Interviewer: The target is a thioredoxin domain-containing protein from Ignavigranum ruoffiae: MDIIILGPVSQACMKLEQAIVKTVVKLGIDAHIMHNMDESEQRKYEELEPPILLINNQVVCSGHVPDQTEIESLLQEHVE

The starting nanobody, numbered sequentially along its chain, is: QVQLVESGGGLVQAGGSLRLSCAASGRIDDIDFVGWFRQAPGKEREFVAAIGWEFDLTYYADSVKGRFTISRDNAKNTVYLQMNSLKPEDTAVYYCAADSPDNTDTSGWSPDYWGQGTQVTVSS

Modelled complex:
Amino acid sequence: MDIIILGPVSQACMKLEQAIVKTVVKLGIDAHIMHNMDESEQRKYEELEPPILLINNQVVCSGHVPDQTEIESLLQEHVE
Amino acid sequence: QVQLVESGGGLVQAGGSLRLSCAASGRIDDIDFVGWFRQAPGKEREFVAAIGWEFDLTYYADSVKGRFTISRDNAKNTVYLQMNSLKPEDTAVYYCAADSPDNTDTSGWSPDYWGQGTQVTVSS
Repeated sequence: MDIIILGPVSQACMKLEQAIVKTVVKLGIDAHIMHNMDESEQRKYEELEPPILLINNQVVCSGHVPDQTEIESLLQEHVE
Repeated sequence: QVQLVESGGGLVQAGGSLRLSCAASGRIDDIDFVGWFRQAPGKEREFVAAIGWEFDLTYYADSVKGRFTISRDNAKNTVYLQMNSLKPEDTAVYYCAADSPDNTDTSGWSPDYWGQGTQVTVSS
């Protein structure tokens, strides 16, 4: 499972990355987690506001930090 | 309430090193990230580095990558900034800062708690 947080160094992106790490550990998921800060990559999603969360190269949410329950659901939808 | 106390600032020649410390006290279980900002005379305060309080997630400003290292000692509730290869442009007041859970700023890190600052002066 490949997980990308796309956005700048900001409170929202940092909190999202931490919440993802916590949830991956809790669920025992084998995942590669990356915070991509490249503005050119962010421009590919010009209608979306950071943080932009991608799981296996699919945008699953943007513009807010999901709560832990929502993160668990998003990750579990991409397991298997 | 969280209190942050910086130490380790001083005068150093260009190419030298300093290690800053930030001791946290109070309701430290309410901290997500701790880090450093700096403010040079006549400039806006700028982000330097941050580290997660529970996880070793680290973040650096481009201007300090490869020269500065942030680290944490949980037994002492202390965060460190190791500053190597110092340059005159690193001269600033360095502030320790920490966030609480309630801020969602998308343009930058916006800490809720601030130390009093420690002066770092790098002579040429």

How does it sit?

Designer: Its CDR2 residues F55, L57 and Y59 lie along the target helix carrying M14, E17, Q18, V21 and K22. CDR3 gathers around target Q11, and D32 in CDR1 forms a salt bridge with target K15. The structures, and the binding outcomes drawn from them, are computed rather than measured.

Interviewer: Which way do G108A and W109Y in CDR3 shift affinity?

Designer: Neither way, by prediction, so the start remains the incumbent. Alanine keeps the backbone hydrogen bond to target Q11. Tyrosine loses tryptophan's bond to Q11 but still covers target Q11 and M14 and adds a backbone bond to V9, which may compensate.

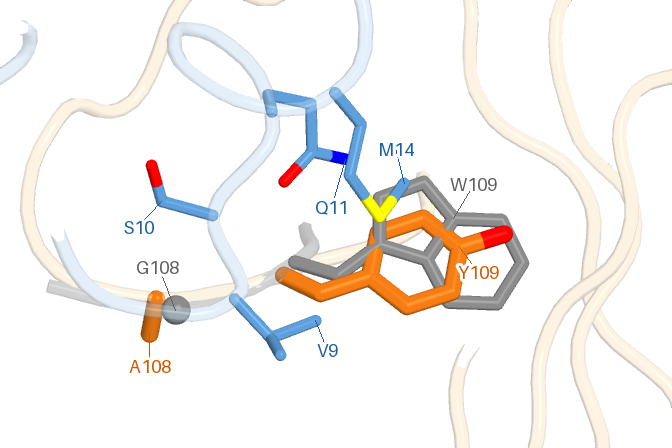
G108A and W109Y near target V9, Q11 and M14, with old side chains gray, new ones orange and target residues blue. Here and below, any dashes link polar atoms that lie close in one sampled model; only those that persist from model to model count as bonds in the text.

Interviewer: Do E54Q in CDR2 and S100Y in CDR3 hurt binding?

Designer: No, predicted binding is essentially unchanged, and neither is kept. E54 only grazes target K22, so glutamine has little to lose. Position 100 gives up its bond to target Q11 but still holds K15 through the backbone.

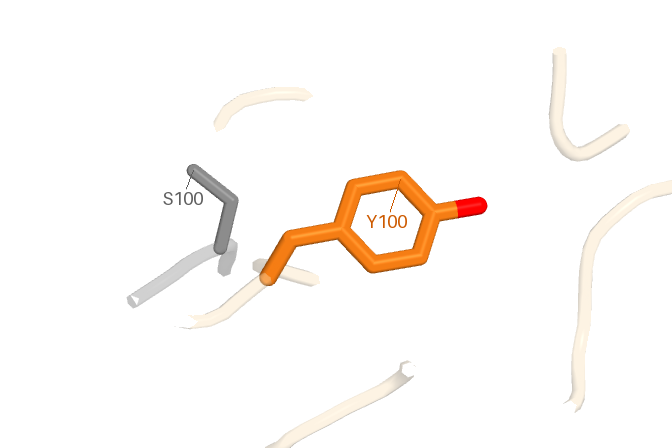
S100Y, with no target residue close enough to draw.

Interviewer: With S100L, D105Y and T106D in CDR3, would binding suffer?

Designer: It is expected to hold steady, and the incumbent stays. Y105 trades a backbone bond to target Q11 for packing against Q11, A12, K15 and V65. L100 also loses its Q11 bond and D106 makes no lasting contact, so gains and losses may cancel.

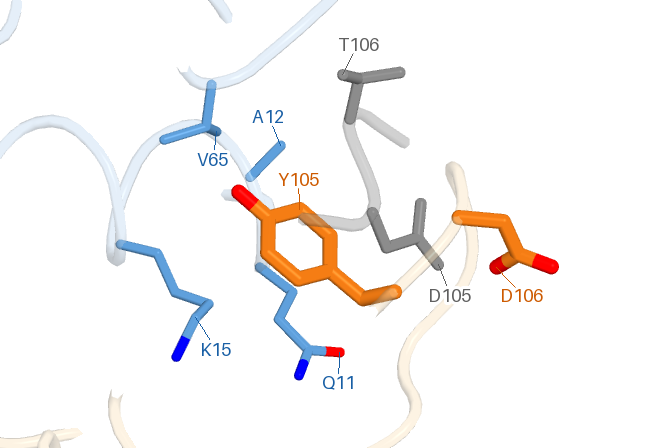
D105Y and T106D near target Q11, A12, K15 and V65, with the old binder laid onto the new pose.

Interviewer: Is a candidate with L57I in CDR2, plus P101E and S107V in CDR3, worse than the incumbent?

Designer: No, it is predicted to bind better and becomes the incumbent. Isoleucine keeps target E17 and Q18 and reaches hydrophobic V21. E101 gains a backbone bond to target K15 as S100 loses one, while V107 stays peripheral. Better packing or a loop freed from proline could be responsible.

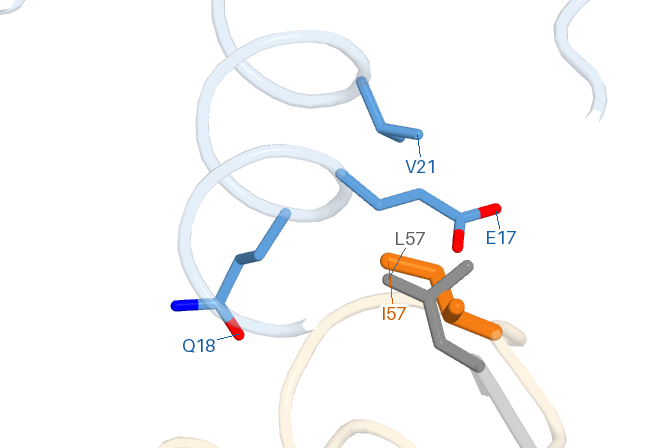
L57I beside target E17, Q18 and V21.

Interviewer: Where do D32S, F55I and T104R, one in each CDR, move affinity?

Designer: Downward, in the model. Serine cannot keep aspartate's salt bridge to target K15, a plausible cause. I55 still rests on target V21 and K22, and position 104 remains marginal.

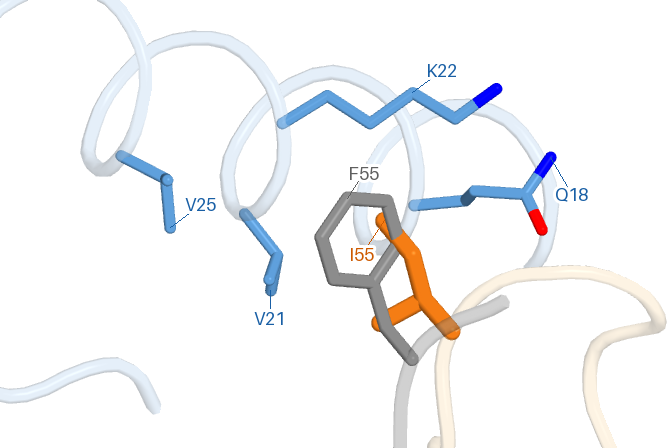
F55I beside target Q18, V21, K22 and V25.

Interviewer: Do S100D, D102R and P111L in CDR3 hurt?

Designer: No, they are predicted to help, and all three carry forward. Leucine reaches target Q11, which proline does not. D100 forms a backbone bond to target K15, which R102 only brushes. Binder F47 and A50 also settle against target M14, and F55 against target V25, suggesting a closer hydrophobic fit.

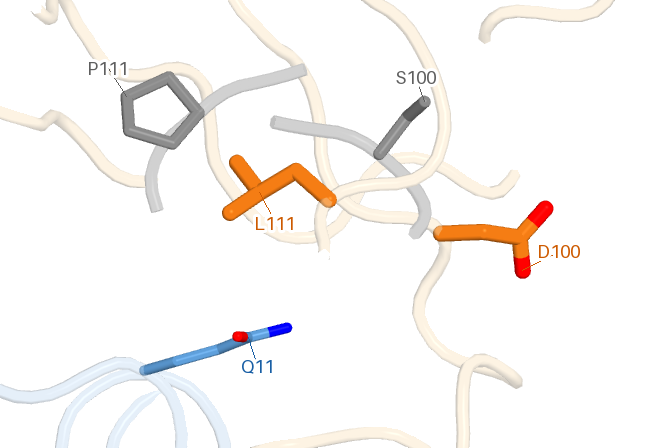
S100D and P111L with target Q11.

Interviewer: Would binding suffer with Y59F, T106M and L111Y?

Designer: Yes, the predicted loss is large. Without its hydroxyl, position 59 loses hydrogen bonds to target E17 and Q18. Y111 only skims target Q11, and several CDR3 backbone bonds disappear. M106 keeps threonine's packing partners, so it looks less suspect.

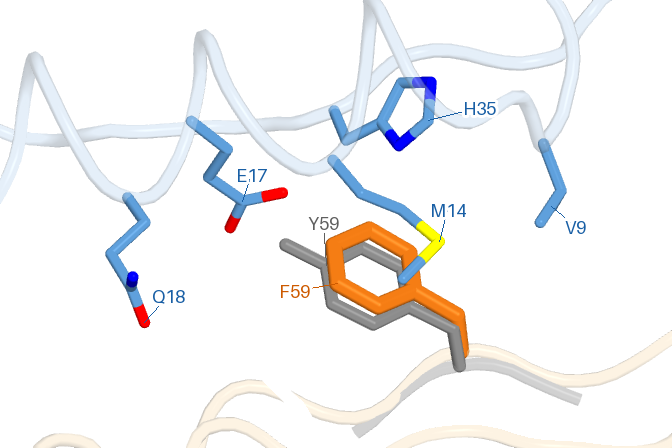
Y59F among target V9, M14, E17, Q18 and H35.

Interviewer: Is the binder worse after N103D and T106S in CDR3?

Designer: Yes, it is modelled to bind worse. D103 loses the backbone bond to target K15. Serine lacks threonine's methyl group and gives up the packing against target A12, K15 and V65. Other CDR3 bonds go too, suggesting a loosened loop.

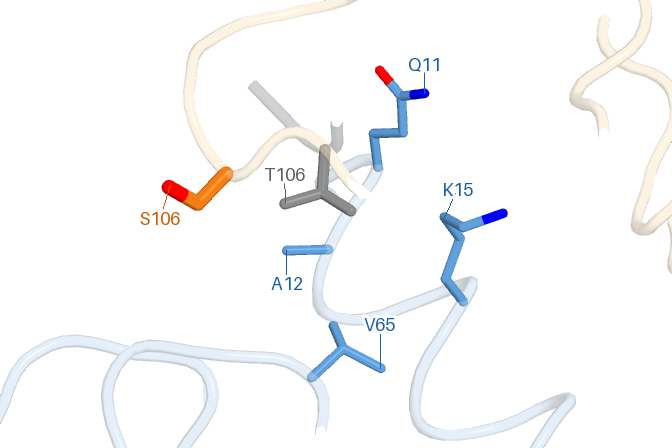
T106S near target Q11, A12, K15 and V65.

Interviewer: Predict the direction for F55S, D100S and S110T.

Designer: Sharply downward in computed affinity. S55 bonds to target Q18 but abandons V21, K22 and V25, whose hydrocarbon surfaces probably suit a large nonpolar side chain. S100 loses target K15, while T110 keeps its backbone bond to target Q11.

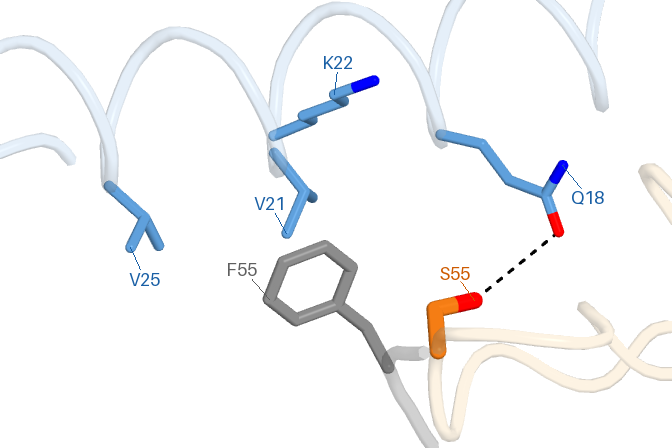
F55S beside target Q18, V21, K22 and V25.

Interviewer: Do E101A and W109Y hurt binding?

Designer: Yes, badly, by prediction. Alanine loses a salt bridge to target K22 and a backbone bond to K15. Tyrosine keeps only packing against target Q11, losing S10 and M14. W109Y is tolerated earlier alongside G108A, so E101A or the changed loop context may make the difference.

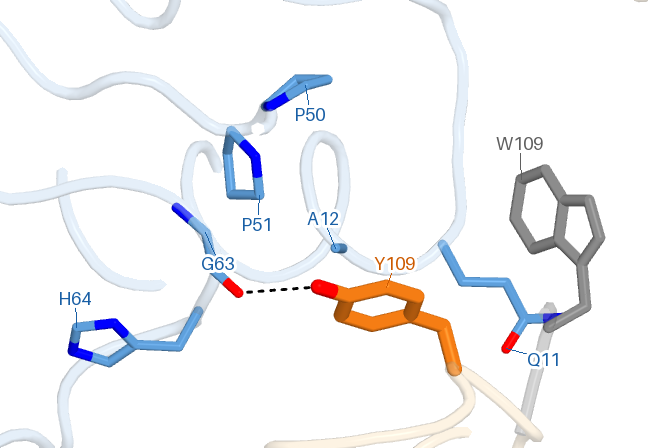
W109Y near target Q11, A12, P50 and H64, with the old binder laid onto the new pose.

Interviewer: If E54M, W109D and L111F were made, would binding suffer?

Designer: Yes, a steep fall is expected. Small, charged aspartate loses tryptophan's whole hold on target S10, Q11 and M14, the likeliest cause. F111 still meets target Q11, and position 54 has little contact to lose.

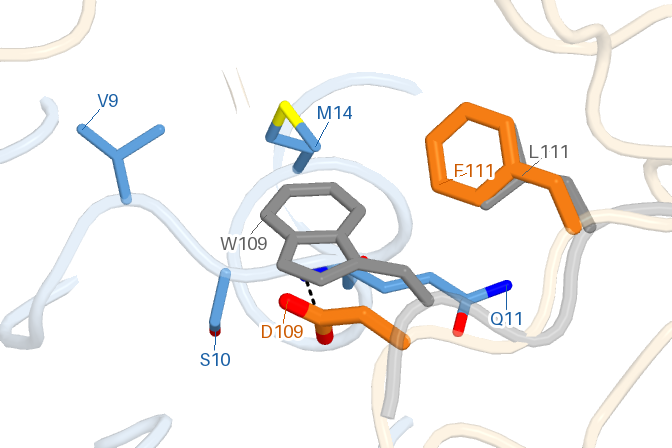
W109D and L111F near target V9, S10, Q11 and M14.

Interviewer: Is a candidate with W53Y and Y59W in CDR2 worse than the incumbent?

Designer: Yes, its predicted binding is weaker. Position 53 stays marginal. W59 packs more widely and keeps the hydrogen bond to target E17, but loses the one to Q18. Binder A50 also leaves target M14, perhaps crowded by the larger ring.

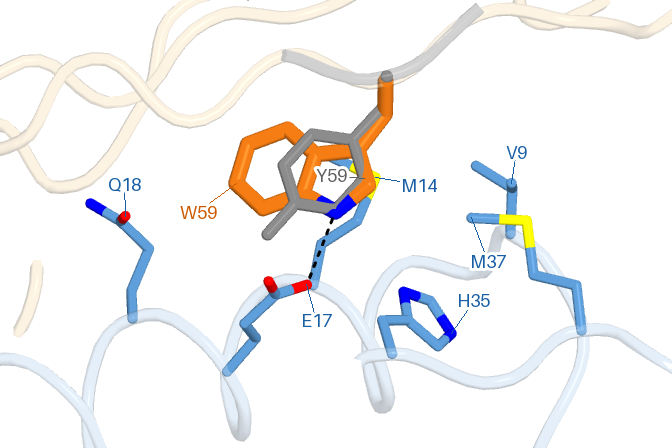
Y59W among target V9, M14, E17 and Q18.

Interviewer: Which way do F33Y in CDR1, F55S and L111A shift affinity?

Designer: Far downward, the model says. Y33 stays against target M14, but S55 again gives up the patch around target V21, and alanine at 111 falls short of target Q11. Shrinking those side chains probably costs useful packing.

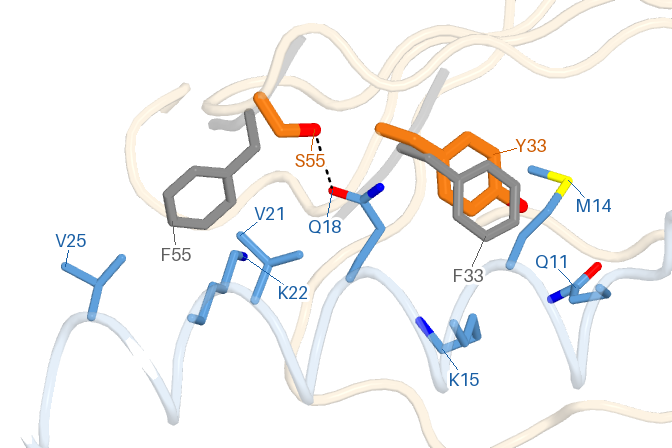
F55S and F33Y near target M14, Q18, V21, K22 and V25.

Interviewer: Do F33I and I57V hurt?

Designer: Yes, predicted binding is far worse, and the candidate cannot be placed reliably on the target. In the incumbent, F33 covers target M14, and I57 covers target E17 and V21. Smaller side chains may underfill these spots, but there are no trustworthy new contacts to check.

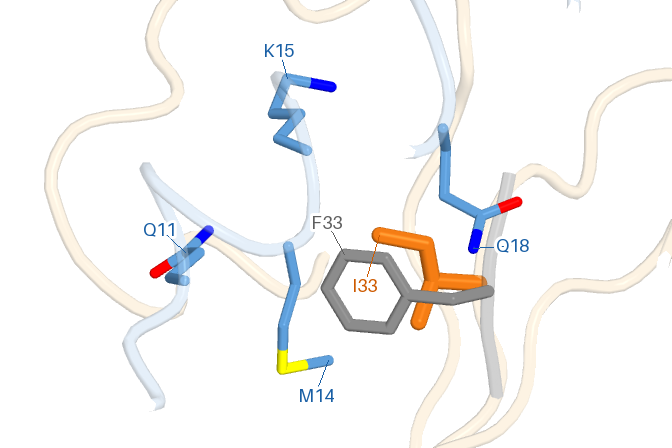
F33I near target Q11, M14, K15 and Q18, with the variant laid onto the earlier design's pose.

Interviewer: Would binding suffer with Y59H, D105L and T106H?

Designer: Yes, it is expected to weaken. H59 bonds to target E17 and H35 but no longer Q18, while positions 105 and 106 keep their partners. The missing bond may matter, as may F47 leaving target M14 and E101 losing its bond to target K15.

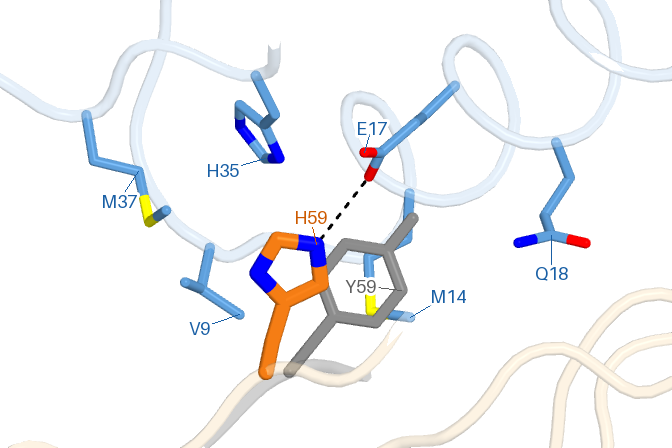
Y59H among target M14, E17, Q18, H35 and M37.

Interviewer: Is the binder worse after D99Y, N103Q and S110T in CDR3?

Designer: Yes, much worse in the prediction. Tyrosine offers only packing where aspartate has a salt bridge to target K15 and a hydrogen bond to Q11. The other replacements retain their backbone bonds, which points toward the lost charge.

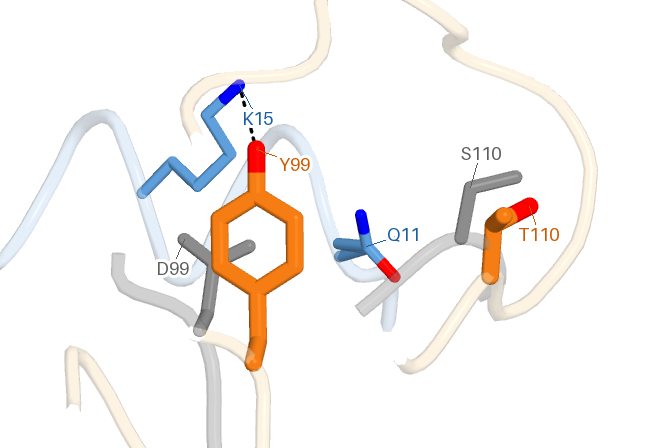
D99Y and S110T beside target Q11 and K15.

Interviewer: Where do R102K and L111E send affinity?

Designer: Steeply down, as computed. Glutamate hardly meets target Q11, where leucine sits closely, and may be unwelcome in an already acidic loop. K102 loses a faint contact with target K15, and binder E101 loses its backbone bond there.

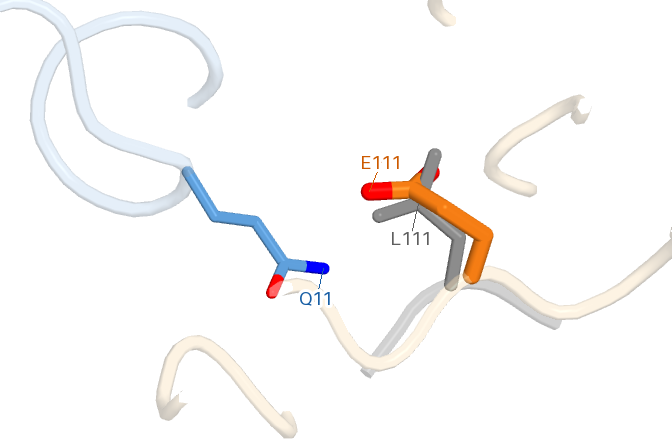
L111E beside target Q11.

Interviewer: Do D32H and D100P hurt binding?

Designer: Yes, the predicted damage is large. Histidine loses the salt bridge to target K15. Proline keeps the backbone bond to that lysine, but removes another negative charge and may constrain the loop, since neighbouring E101 loses its own bond.

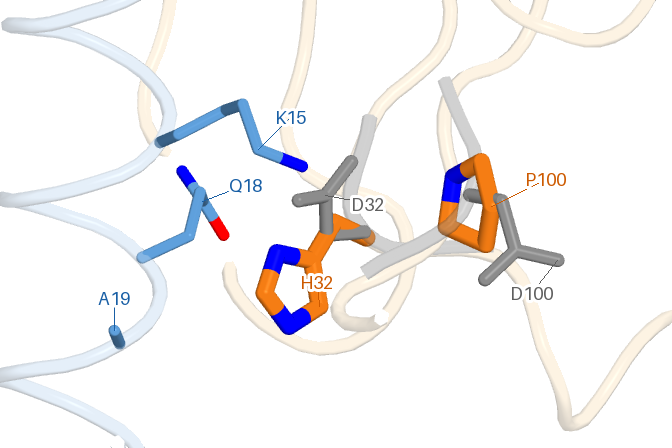
D32H and D100P near target K15, Q18 and A19.

Interviewer: Would binding suffer with I28T in CDR1 and A50G in CDR2?

Designer: No, it is predicted to improve, and both are kept. The contacts do not explain why: position 28 has no steady partner either way, and glycine touches target M14 less than alanine does.

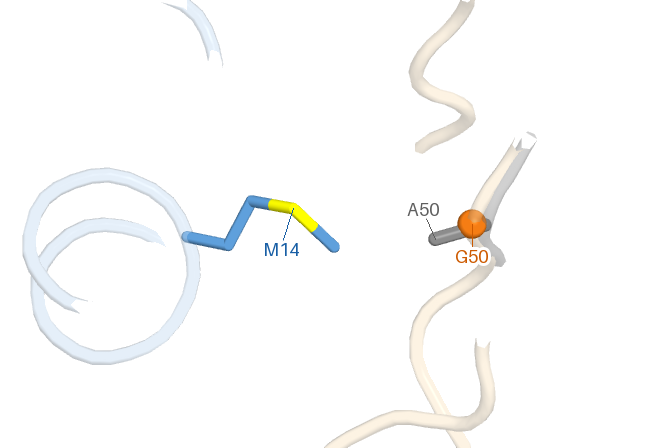
A50G beside target M14.

Interviewer: Which design comes out best overall?

Designer: That candidate, which carries I28T, A50G, L57I, S100D, P101E, D102R, S107V and P111L. It is predicted to bind far better than the start, with a confidently modelled interface. Its sequence is: QVQLVESGGGLVQAGGSLRLSCAASGRTDDIDFVGWFRQAPGKEREFVAGIGWEFDITYYADSVKGRFTISRDNAKNTVYLQMNSLKPEDTAVYYCAADDERNTDTVGWSLDYWGQGTQVTVSS

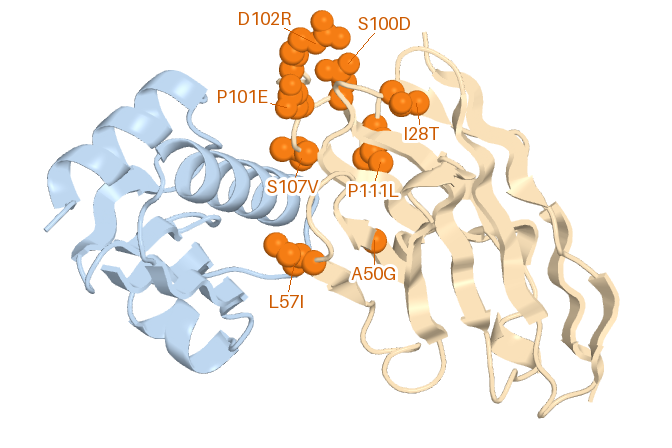
The final complex, with the target pale blue, the binder pale orange and side chains that differ from the start as orange spheres.

Interviewer: What does this target want from a binder?

Designer: The predictions favor acidic side chains facing its lysines: binder D32 and D99 at target K15, and E101 at target K22. They favor substantial nonpolar groups along the helix, with binder F33, F47 and W109 on target M14, F55 on target V21, K22 and V25, I57 beside target E17, and L111 against target Q11. Tyrosine suits binder position 59, where it alone among the residues tried bonds to both target E17 and Q18. CDR3 supplies backbone bonds to target Q11 and K15, with T106 tucked against target A12 and V65.

They disfavor removing those acids, shrinking the aromatic side chains, or putting charge at binder positions 109 and 111. Because the replacements come in groups, each preference at a single position remains an inference.